# Fitting an antibody to the helices of an AraC family regulator

A surface that mixes hydrocarbon with charge poses a chemical problem: a binder must cover the greasy parts while offering partners to the polar groups it takes away from water. The target here, an AraC family transcriptional regulator from Enterobacteriaceae, presented such a surface to an antibody Fv. All structures and binding outcomes came from calculation, not experiment.

Target sequence: MSHQAIIQTLIEWIDEHIDQPLNIDVVAAKSGYSKWYLQRMFRAVMHQTLGDYIRQRRLLLAAEALRTTRRPIFDIAMDLGYVSQQTFSRVFRREFDRTPSDYRHNPSSMQATSY

Starting design: VH: QVQLQQSDAELVKPGASVKISCKASGYIFAGSYMHWVKQKPEQGLEWIGYIIMVLDFVKYNEKFKGKATLTADKSSSTAYMQLNSLTSEDSAVYFCKMTPGDYWGQGTTLTVSS VL: DIVMTQSQKFMSTSLGNRVSVTCKASQNVDNNLAWFQQKPGQSPKTLIYSASNRASGVPDRFTGSGSGTDFTLTINNVQSEDLAEYFCQQNDNYPWTFGGGTKLEIK

This is the structural model for those sequences.
């Protein structure tokens, strides 16, 4: 089984458990590989740390939740592990150029000229 | 194995538009970004922008707003870049690149000939 | 925009030598710096990500160093297949920006 196939399986599991505490120890236990070997495989495939991946993934899931649900922004931020809504909003604005509230109401990007 | 296949080279006249495709095959990580990069003859590289296919969200380099339009078709795992109002300054090789990881398309050469 | 400067456009060396390619950022980018290799007629290939980490399949004779504004790619024991152009790129802030490139020639 290739390193890419192994990491693909782990990423699917990470996505299912993204709202829980996740670190290399937890992921290593799930995978059955040593922490050191898993971390090397992950970096080799993903070109970033597990922590950076989880942070990026949580941010994208927050954007999807803002678009597809009516859940309070506070609840979305807390469920994804942010220490405050203010911290979440700052990180979100840096990536998406707008606040979570603005994104929820205007999720479209400049993908079409007629928009 | 992720592979990015771009559409064939284009020879076009000034003022025209062109749409370059980038088809991803193999496993595509959830939340992948598709970036586009312009390389001019003699080695200038410029980042054009990205599209996040799962969100249909696009971020542009300000320099390319109005010139480039990024779209995607999730059902075919294909990203597109349309370039409008072409001039000789748009002649370049254009690459798609997927992140996370290091996956590049083979490049699409665009020649705008007057 | 963050300007990435590679002050040498050309470098020439002999097989087995050590060369250093430098890159300066116009502001602090922490370790958010990548090095790419592009051989003639090919797509770019990541050599180094996060300033100092080698990408998969990259020989250990390639090393990245530096942080903040000053970065160096060092190629030890230069091989004939290292004939290429080398670019730095920052991914600290949008837009992502590239250095102008350094072409390595082998005598």
């Amino acid at each position: 089984m290739s390193h890419q196939a192994i990491i693909q399986t782990l990423i699917e599991w990470i996505d299912e458990h993204i709202d829980q505490p996740l670190n290399i120890d937890v992921v290593a236990a799930k995978s059955g590989y040593s922490k050191w070997y898993l971390q090397r495989m992950f970096r080799a495939v993903m070109h970033q740390t597990l922590g950076d991946y989880i942070r990026q993934r949580r941010l994208l899931l927050a954007a999807e939740a803002l678009r597809t649900t009516r859940r309070p922004i506070f609840d979305i931020a807390m469920d994804l592990g942010y220490v405050s809504q203010q911290t979440f909003s700052r990180v979100f604005r840096r990536e998406f150029d707008r606040t979570p509230s603005d994104y929820r109401h205007n999720p479209s990007s400049m993908q079409a000229t007629s928009y | 194995q992720v592979q990015l296949q771009q559409s064939d080279a284009e020879l076009v006249k000034p003022g025209a538009s062109v749409k370059i495709s980038c088809k991803a095959s193999g496993y595509i990580f959830a939340g992948s970004y598709m970036h586009w990069v312009k390389q001019k003859p003699e080695q200038g590289l410029e980042w054009i922008g990205y599209i996040i296919m799962v969100l249909d969200f696009v971020k542009y380099n300000e320099k390319f707003k109005g010139k480039a339009t990024l779209t995607a078709d999730k059902s075919s795992s294909t990203a597109y870049m349309q370039l409008n109002s072409l001039t000789s300054e748009d002649s370049a090789v254009y690459f798609c690149k997927m992140t996370p990881g290091d996956y590049w398309g083979q490049g699409t050469t665009l020649t705008v000939s007057s | 925009d963050i300007v990435m400067t590679q002050s040498q456009k050309f470098m020439s060396t002999s097989l087995g030598n050590r060369v250093s390619v430098t890159c300066k950022a116009s502001q602090n980018v922490d370790n958010n710096l990548a090095w790419f290799q592009q051989k003639p007629g090919q797509s770019p290939k990541t050599l180094i990500y996060s300033a100092s980490n080698r990408a998969s399949g990259v020989p250990d004779r390639f090393t990245g160093s530096g942080s903040g504004t000053d970065f160096t790619l060092t190629i030890n024991n230069v091989q004939s297949e290292d004939l290429a152009e080398y670019f730095c790129q920052q991914n600290d802030n949008y837009p992502w920006t590239f250095g102008g490139g350094t072409k390595l020639e082998i005598k």

The prefixes H: and L: mark the antibody's heavy and light chains, each numbered sequentially; residues without a prefix belong to the target. Each trial was compared with the working design, the best one up to that point.

## The Leu60 patch and the His47 loop

Trial 1 made H:Y27L + H:L55M. H:Tyr27 had rested against Gln8, and H:Leu55, in CDR-H2, against Leu60, Ala63, Glu64 and Phe96. The variant was a poorer predicted binder. H:Leu27 reached Gln8 and Glu12, while the methionine gave up Leu60 and Glu64 and found Tyr103. H:Tyr50 also lost its hydrogen bond to Glu95. Unbranched methionine may have filled the patch less well, though either substitution could have been responsible.

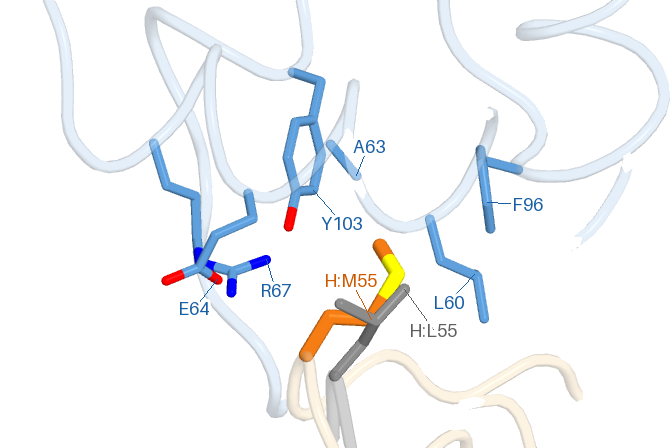
H:L55M near target Leu60, Ala63 and Phe96, with the old side chain gray, the new one orange and target residues blue. Only one of the repeated predictions is pictured each time, with dashes for its possible hydrogen bonds; the text goes by what most predictions agree on, which may be fewer bonds.

Trial 2, L:Y49F + L:A55R, changed light-chain residues that both lay against His47. It was predicted to bind more weakly. The phenylalanine touched Arg43 and His47, and the arginine hydrogen-bonded to His47. Bringing positive charge near Arg43 may have cost more than that bond returned.

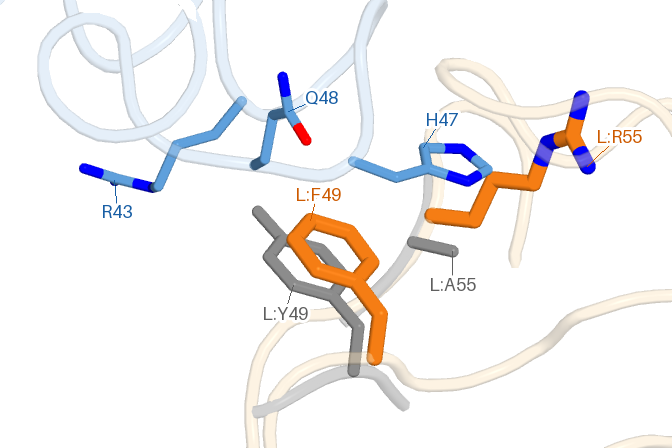
L:Y49F + L:A55R beside target Arg43, His47 and Gln48.

Trial 3 combined H:G101L + H:D102R + L:S56R. In CDR-H3, H:Gly101 had made a main-chain hydrogen bond with the backbone of Met46, and H:Asp102 had touched His47; L:Ser56 had touched Ala44. The set was predicted to be severely damaging. No reliable binding geometry emerged, so crowding by the larger side chains was only a plausible guess.

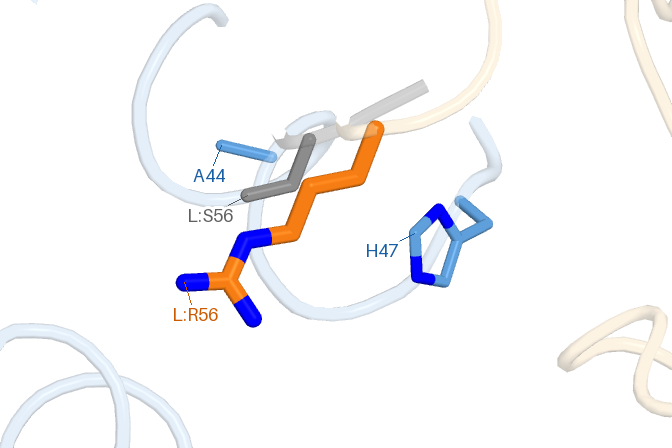
L:S56R with target Ala44 and His47.

Trial 4 tested H:D102T alone, replacing the aspartate against His47. It was predicted to be tolerated, with about the same binding, and was not kept. Threonine hydrogen-bonded to His47, which suggested that a small neutral polar group could stand in for the acid.

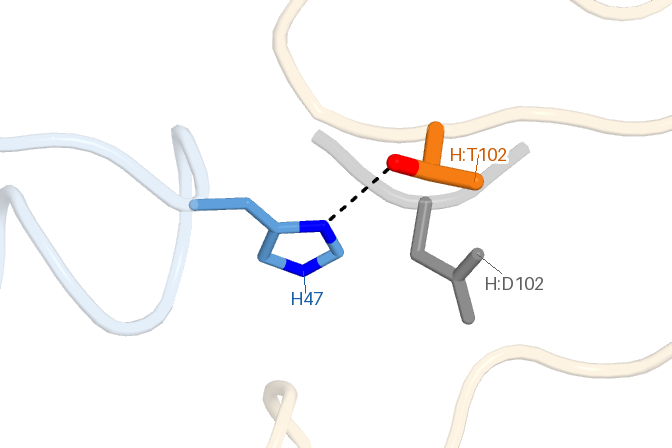
H:D102T next to target His47.

In trial 5, H:L55W replaced the leucine that met Leu60, Ala63, Glu64 and Phe96. Weaker binding was predicted. Tryptophan kept these partners except Glu64 and added Met110. Contacts appeared elsewhere, but the bond from H:Tyr50 to Glu95 disappeared again. The large ring probably shifted how the loop sat.

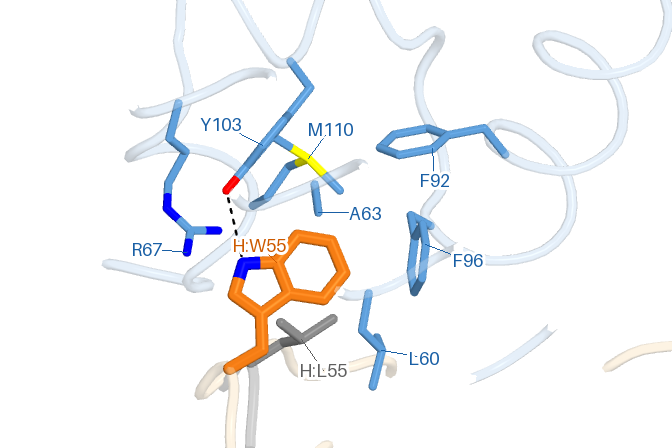
H:L55W among target Leu60, Ala63, Phe96 and Met110.

Trial 6 made L:Y49N, at the framework tyrosine lying on His47. This was a better predicted binder and became the working design. Asparagine stayed against His47 and hydrogen-bonded to the Arg43 backbone. A compact amide seemed to suit this polar junction of helix and loop better than a ring.

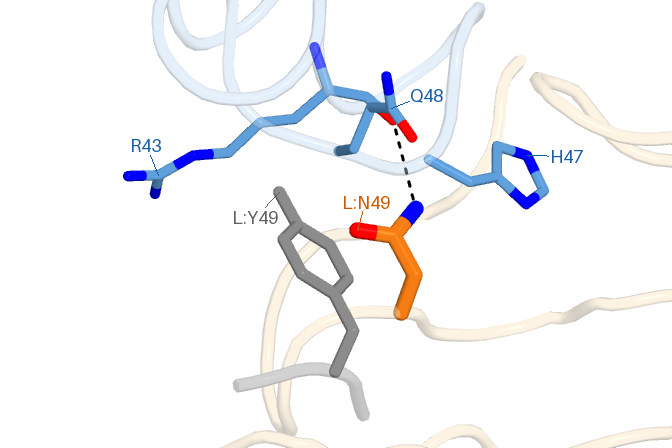
L:Y49N beside target Arg43, His47 and Gln48.

## CDR-H2, CDR-H1 and the light-chain framework

Trial 7 introduced H:L55F where leucine now touched Leu60, Ala63 and Phe96. The substitution was predicted to be damaging. Phenylalanine retained all these contacts and added Arg67. As with tryptophan, extra reach brought no benefit, so the patch apparently favored leucine's size and shape over an aromatic ring.

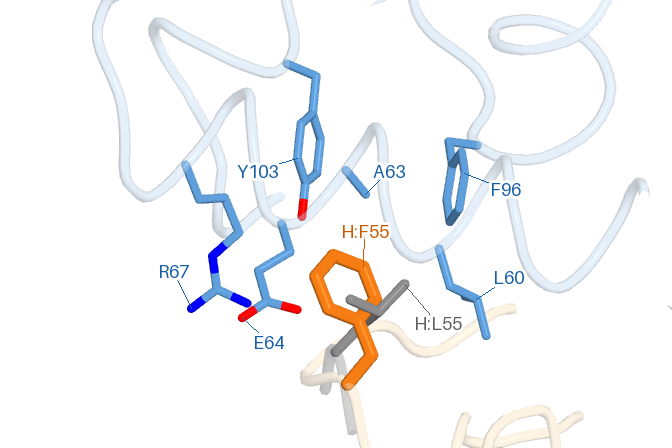
H:L55F among target Leu60, Ala63, Arg67 and Phe96.

Trial 8, H:I52L, swapped an isoleucine resting on Leu60 for its isomer. The result was a poorer predicted binder. Leucine still touched Leu60, and the H:Ala30 backbone gained a hydrogen bond to Asp15, so the contacts did not explain the loss. Branching close to the backbone may have helped shape the loop.

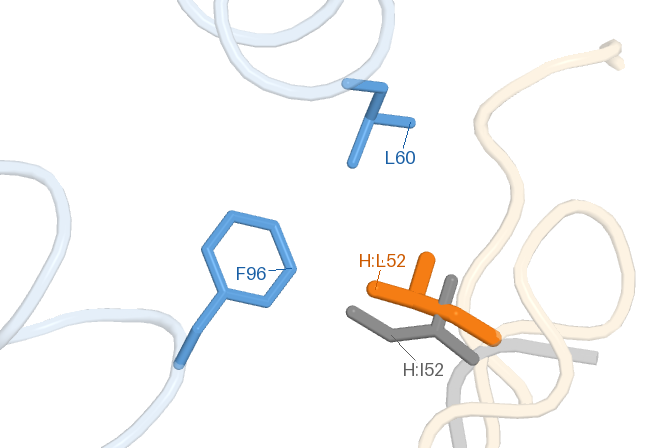
H:I52L near target Leu60 and Phe96.

Trial 9 paired H:A30T + L:N49Y. H:Ala30 had only grazed Asp15 and Arg57, while L:Asn49 had engaged His47 and the Arg43 backbone. The pair was predicted to bind more weakly. Threonine remained marginal, and the restored tyrosine made the same contacts as asparagine, hydrogen bond included. That bond alone was therefore unlikely to explain asparagine's earlier advantage; its smaller size may have mattered.

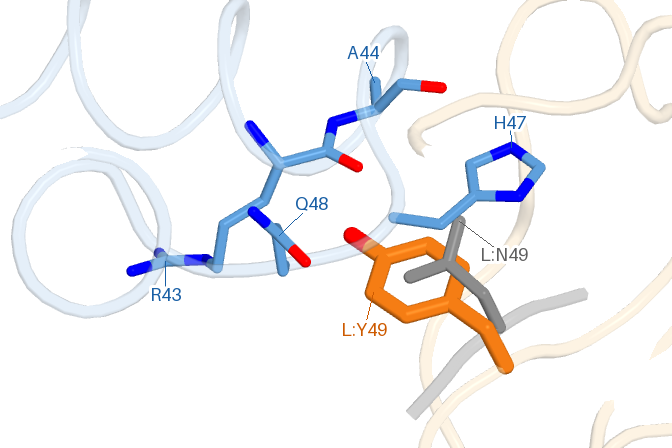
L:N49Y beside target Arg43, Ala44, His47 and Gln48.

Trial 10 made H:F29I + H:F57I. The first ring had lain against Ile11 and Met46, the second against Phe96 and Ser109. Together the substitutions were predicted to be advantageous, and both entered the working design. H:Ile29 kept only Met46, while H:Ile57 touched Phe96 and Tyr103. Nearby, H:Ile52 took over contact with Phe96 from H:Leu55, and the backbones of H:Ala30 and H:Leu55 hydrogen-bonded to Arg57 and Tyr103, respectively. Smaller side chains perhaps let the loops settle closer, although neither could be credited alone.

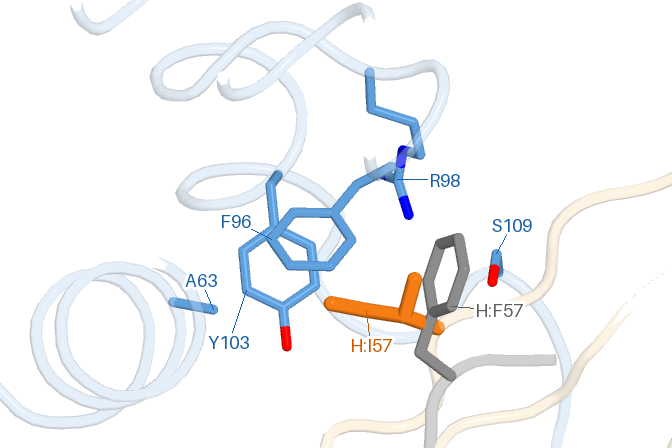
H:F57I near target Phe96, Tyr103 and Ser109.

Trial 11 tried H:A30T by itself, now that the alanine's backbone bonded to Arg57. Predicted binding was essentially unchanged, and the working design stood. Threonine preserved the bond, as expected for a main-chain interaction. Although the background had changed, this hinted that the tyrosine had caused the loss in trial 9.

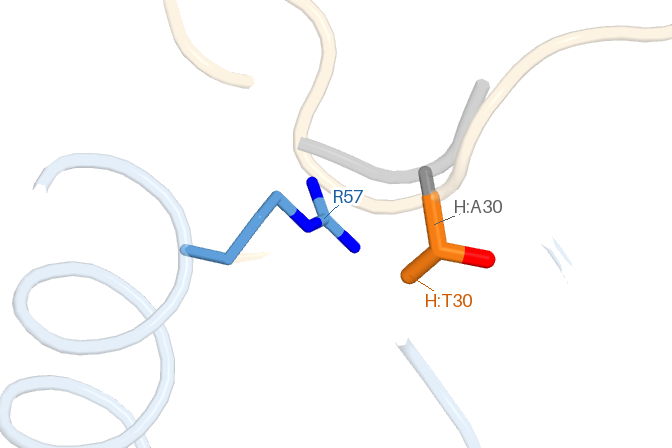
H:A30T next to target Arg57.

## The polar rim, from Ser108 to Gln8

Trial 12 made H:D56Q. The aspartate had hydrogen-bonded to Ser108 and, through its backbone, to Ser109, while touching Met110. The variant was a poorer predicted binder. Glutamine kept only the Met110 contact. Its longer, uncharged side chain probably could not reproduce the close polar fit to this loop.

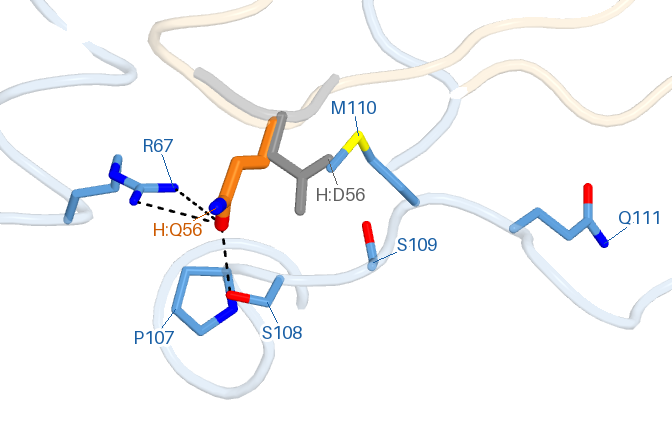
H:D56Q beside target Ser108, Ser109 and Met110.

Trial 13 combined H:Y33I + H:G101S + H:Y103G. H:Tyr33 had pressed against Gln56 and Glu95 and hydrogen-bonded to the latter. H:Gly101 had bonded to the Met46 backbone, and H:Tyr103 had brushed Gln4. Far weaker binding was predicted, and the complex could not be modelled with confidence. Isoleucine offered no donor for Glu95, and serine may have disturbed a backbone shape that glycine allowed, but the causes could not be separated.

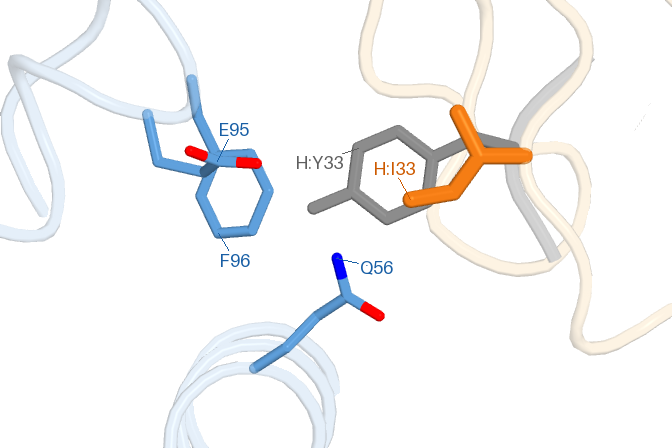
H:Y33I, overlaid on the earlier design's pose, with target Gln56, Glu95 and Phe96.

Trial 14 brought together H:Y27N + H:A30T + L:N32K. H:Tyr27 had leaned on Gln8, the H:Ala30 backbone had bonded to Arg57, and L:Asn32, in CDR-L1, had lacked a stable partner. This variant was predicted to bind more tightly and became the working design. H:Asn27 hydrogen-bonded to Gln8, H:Thr30 kept the Arg57 bond, and L:Lys32 formed a salt bridge with Asp52. Since the threonine alone had been neutral, the gain probably came from one or both of the new polar pairings.

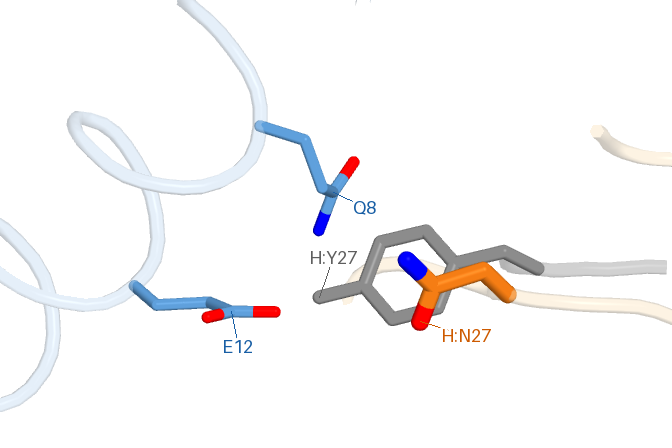
H:Y27N near target Gln8 and Glu12.

Trial 15 made H:I29V + H:Y33R + L:R54Y. H:Ile29 had by now only skimmed Ile11, Met46, Tyr53 and Arg57, and L:Arg54 had skimmed Ala44, whereas H:Tyr33 had engaged Gln56 and Glu95. The outcome was a much poorer predicted binder. Valine and the new tyrosine made little contact. Arginine hydrogen-bonded to Gln56 and formed a salt bridge with Glu95, but H:Pro100 lost touch with Tyr53. Charge pairing may have been a poor exchange for the ring's packing, though the other substitutions could have contributed.

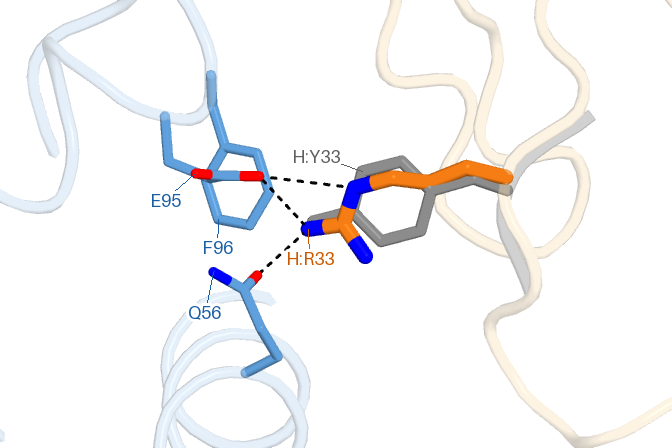
H:Y33R with target Gln56, Glu95 and Phe96.

Trial 16, L:N49W, replaced the asparagine that touched His47 and bonded to the Arg43 backbone. It was predicted to be damaging. Tryptophan spread across Arg43, His47 and Gln48 without that bond. L:Asn53 also lost contact with Arg43, and L:Ser56 lost a main-chain bond to Ala44, suggesting that the ring pushed CDR-L2 away.

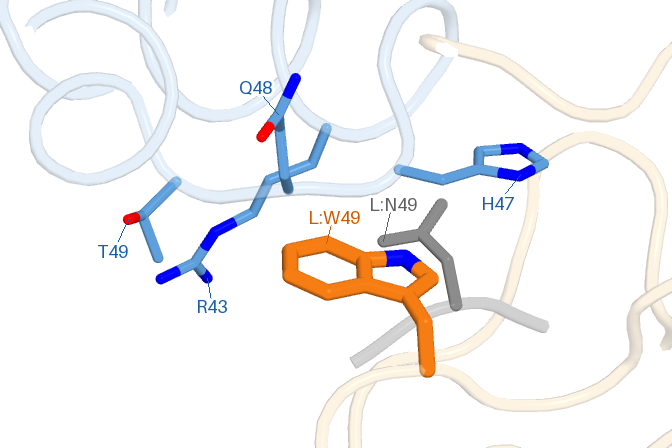
L:N49W beside target Arg43, His47 and Gln48.

Trial 17 combined H:Y33W + H:D102E + L:N49W. The old residues had engaged Gln56 and Glu95, His47, and Arg43 and His47, respectively. The variant was predicted to bind far more weakly. H:Trp33 still bonded to Glu95 but traded Gln56 for Leu60, glutamate stayed on His47, and L:Trp49 again lacked the Arg43 bond. H:Asp56 lost interactions with Ser108 and Ser109, and H:Pro100 lost Tyr53. The drop exceeded that for L:N49W alone, so added bulk in the heavy chain probably cost something too.

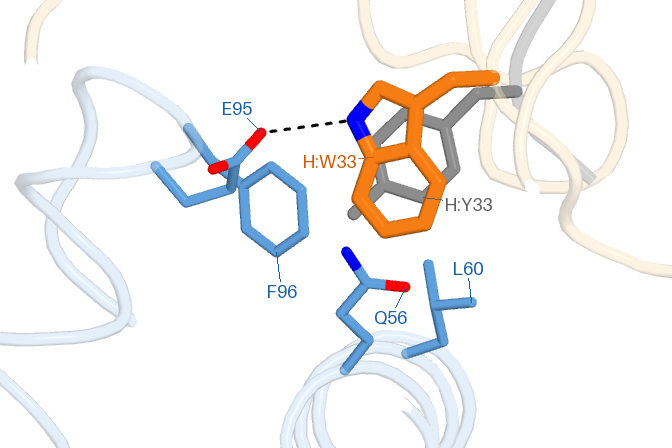
H:Y33W among target Gln56, Leu60, Glu95 and Phe96.

## The whole interface

The best design came from trial 14 and carried H:Y27N + H:F29I + H:A30T + H:F57I + L:N32K + L:Y49N. It was a far better predicted binder than the start, with a confidently modelled interface.

Final design: VH: QVQLQQSDAELVKPGASVKISCKASGNIITGSYMHWVKQKPEQGLEWIGYIIMVLDIVKYNEKFKGKATLTADKSSSTAYMQLNSLTSEDSAVYFCKMTPGDYWGQGTTLTVSS VL: DIVMTQSQKFMSTSLGNRVSVTCKASQNVDNKLAWFQQKPGQSPKTLINSASNRASGVPDRFTGSGSGTDFTLTINNVQSEDLAEYFCQQNDNYPWTFGGGTKLEIK

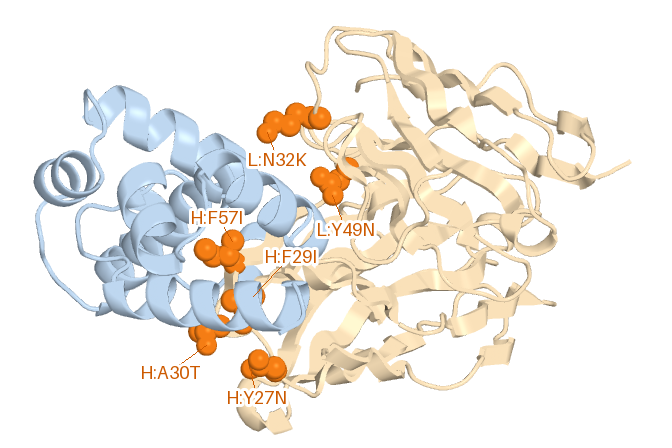
The final complex, with the target pale blue, the binder pale orange and side chains that differ from the start as orange spheres.

The predictions favored branched aliphatic side chains on the patch formed by Leu60, Ala63, Phe96 and Tyr103: H:Ile52, H:Leu55 and H:Ile57. Aromatic replacements for H:Leu55 fared worse, as did even the isomer of H:Ile52.

Around that patch, the models favored matched polar partners: H:Asp56 at Ser108 and Ser109, and compact L:Asn49 at Arg43 and His47, where a small acid or threonine also served at H:102. H:Asn27 at Gln8 and L:Lys32 at Asp52 were supported only as part of a combination, and the salt bridge from H:Lys59 to Asp97 was never tested directly.

H:Tyr33 at Gln56 and Glu95 and H:Gly101 at the Met46 backbone appeared worth preserving, since every variant replacing either was a far poorer predicted binder, though always with other substitutions present. Above all, the predictions argued against adding bulk at H:55 or L:49 merely to touch more of the target.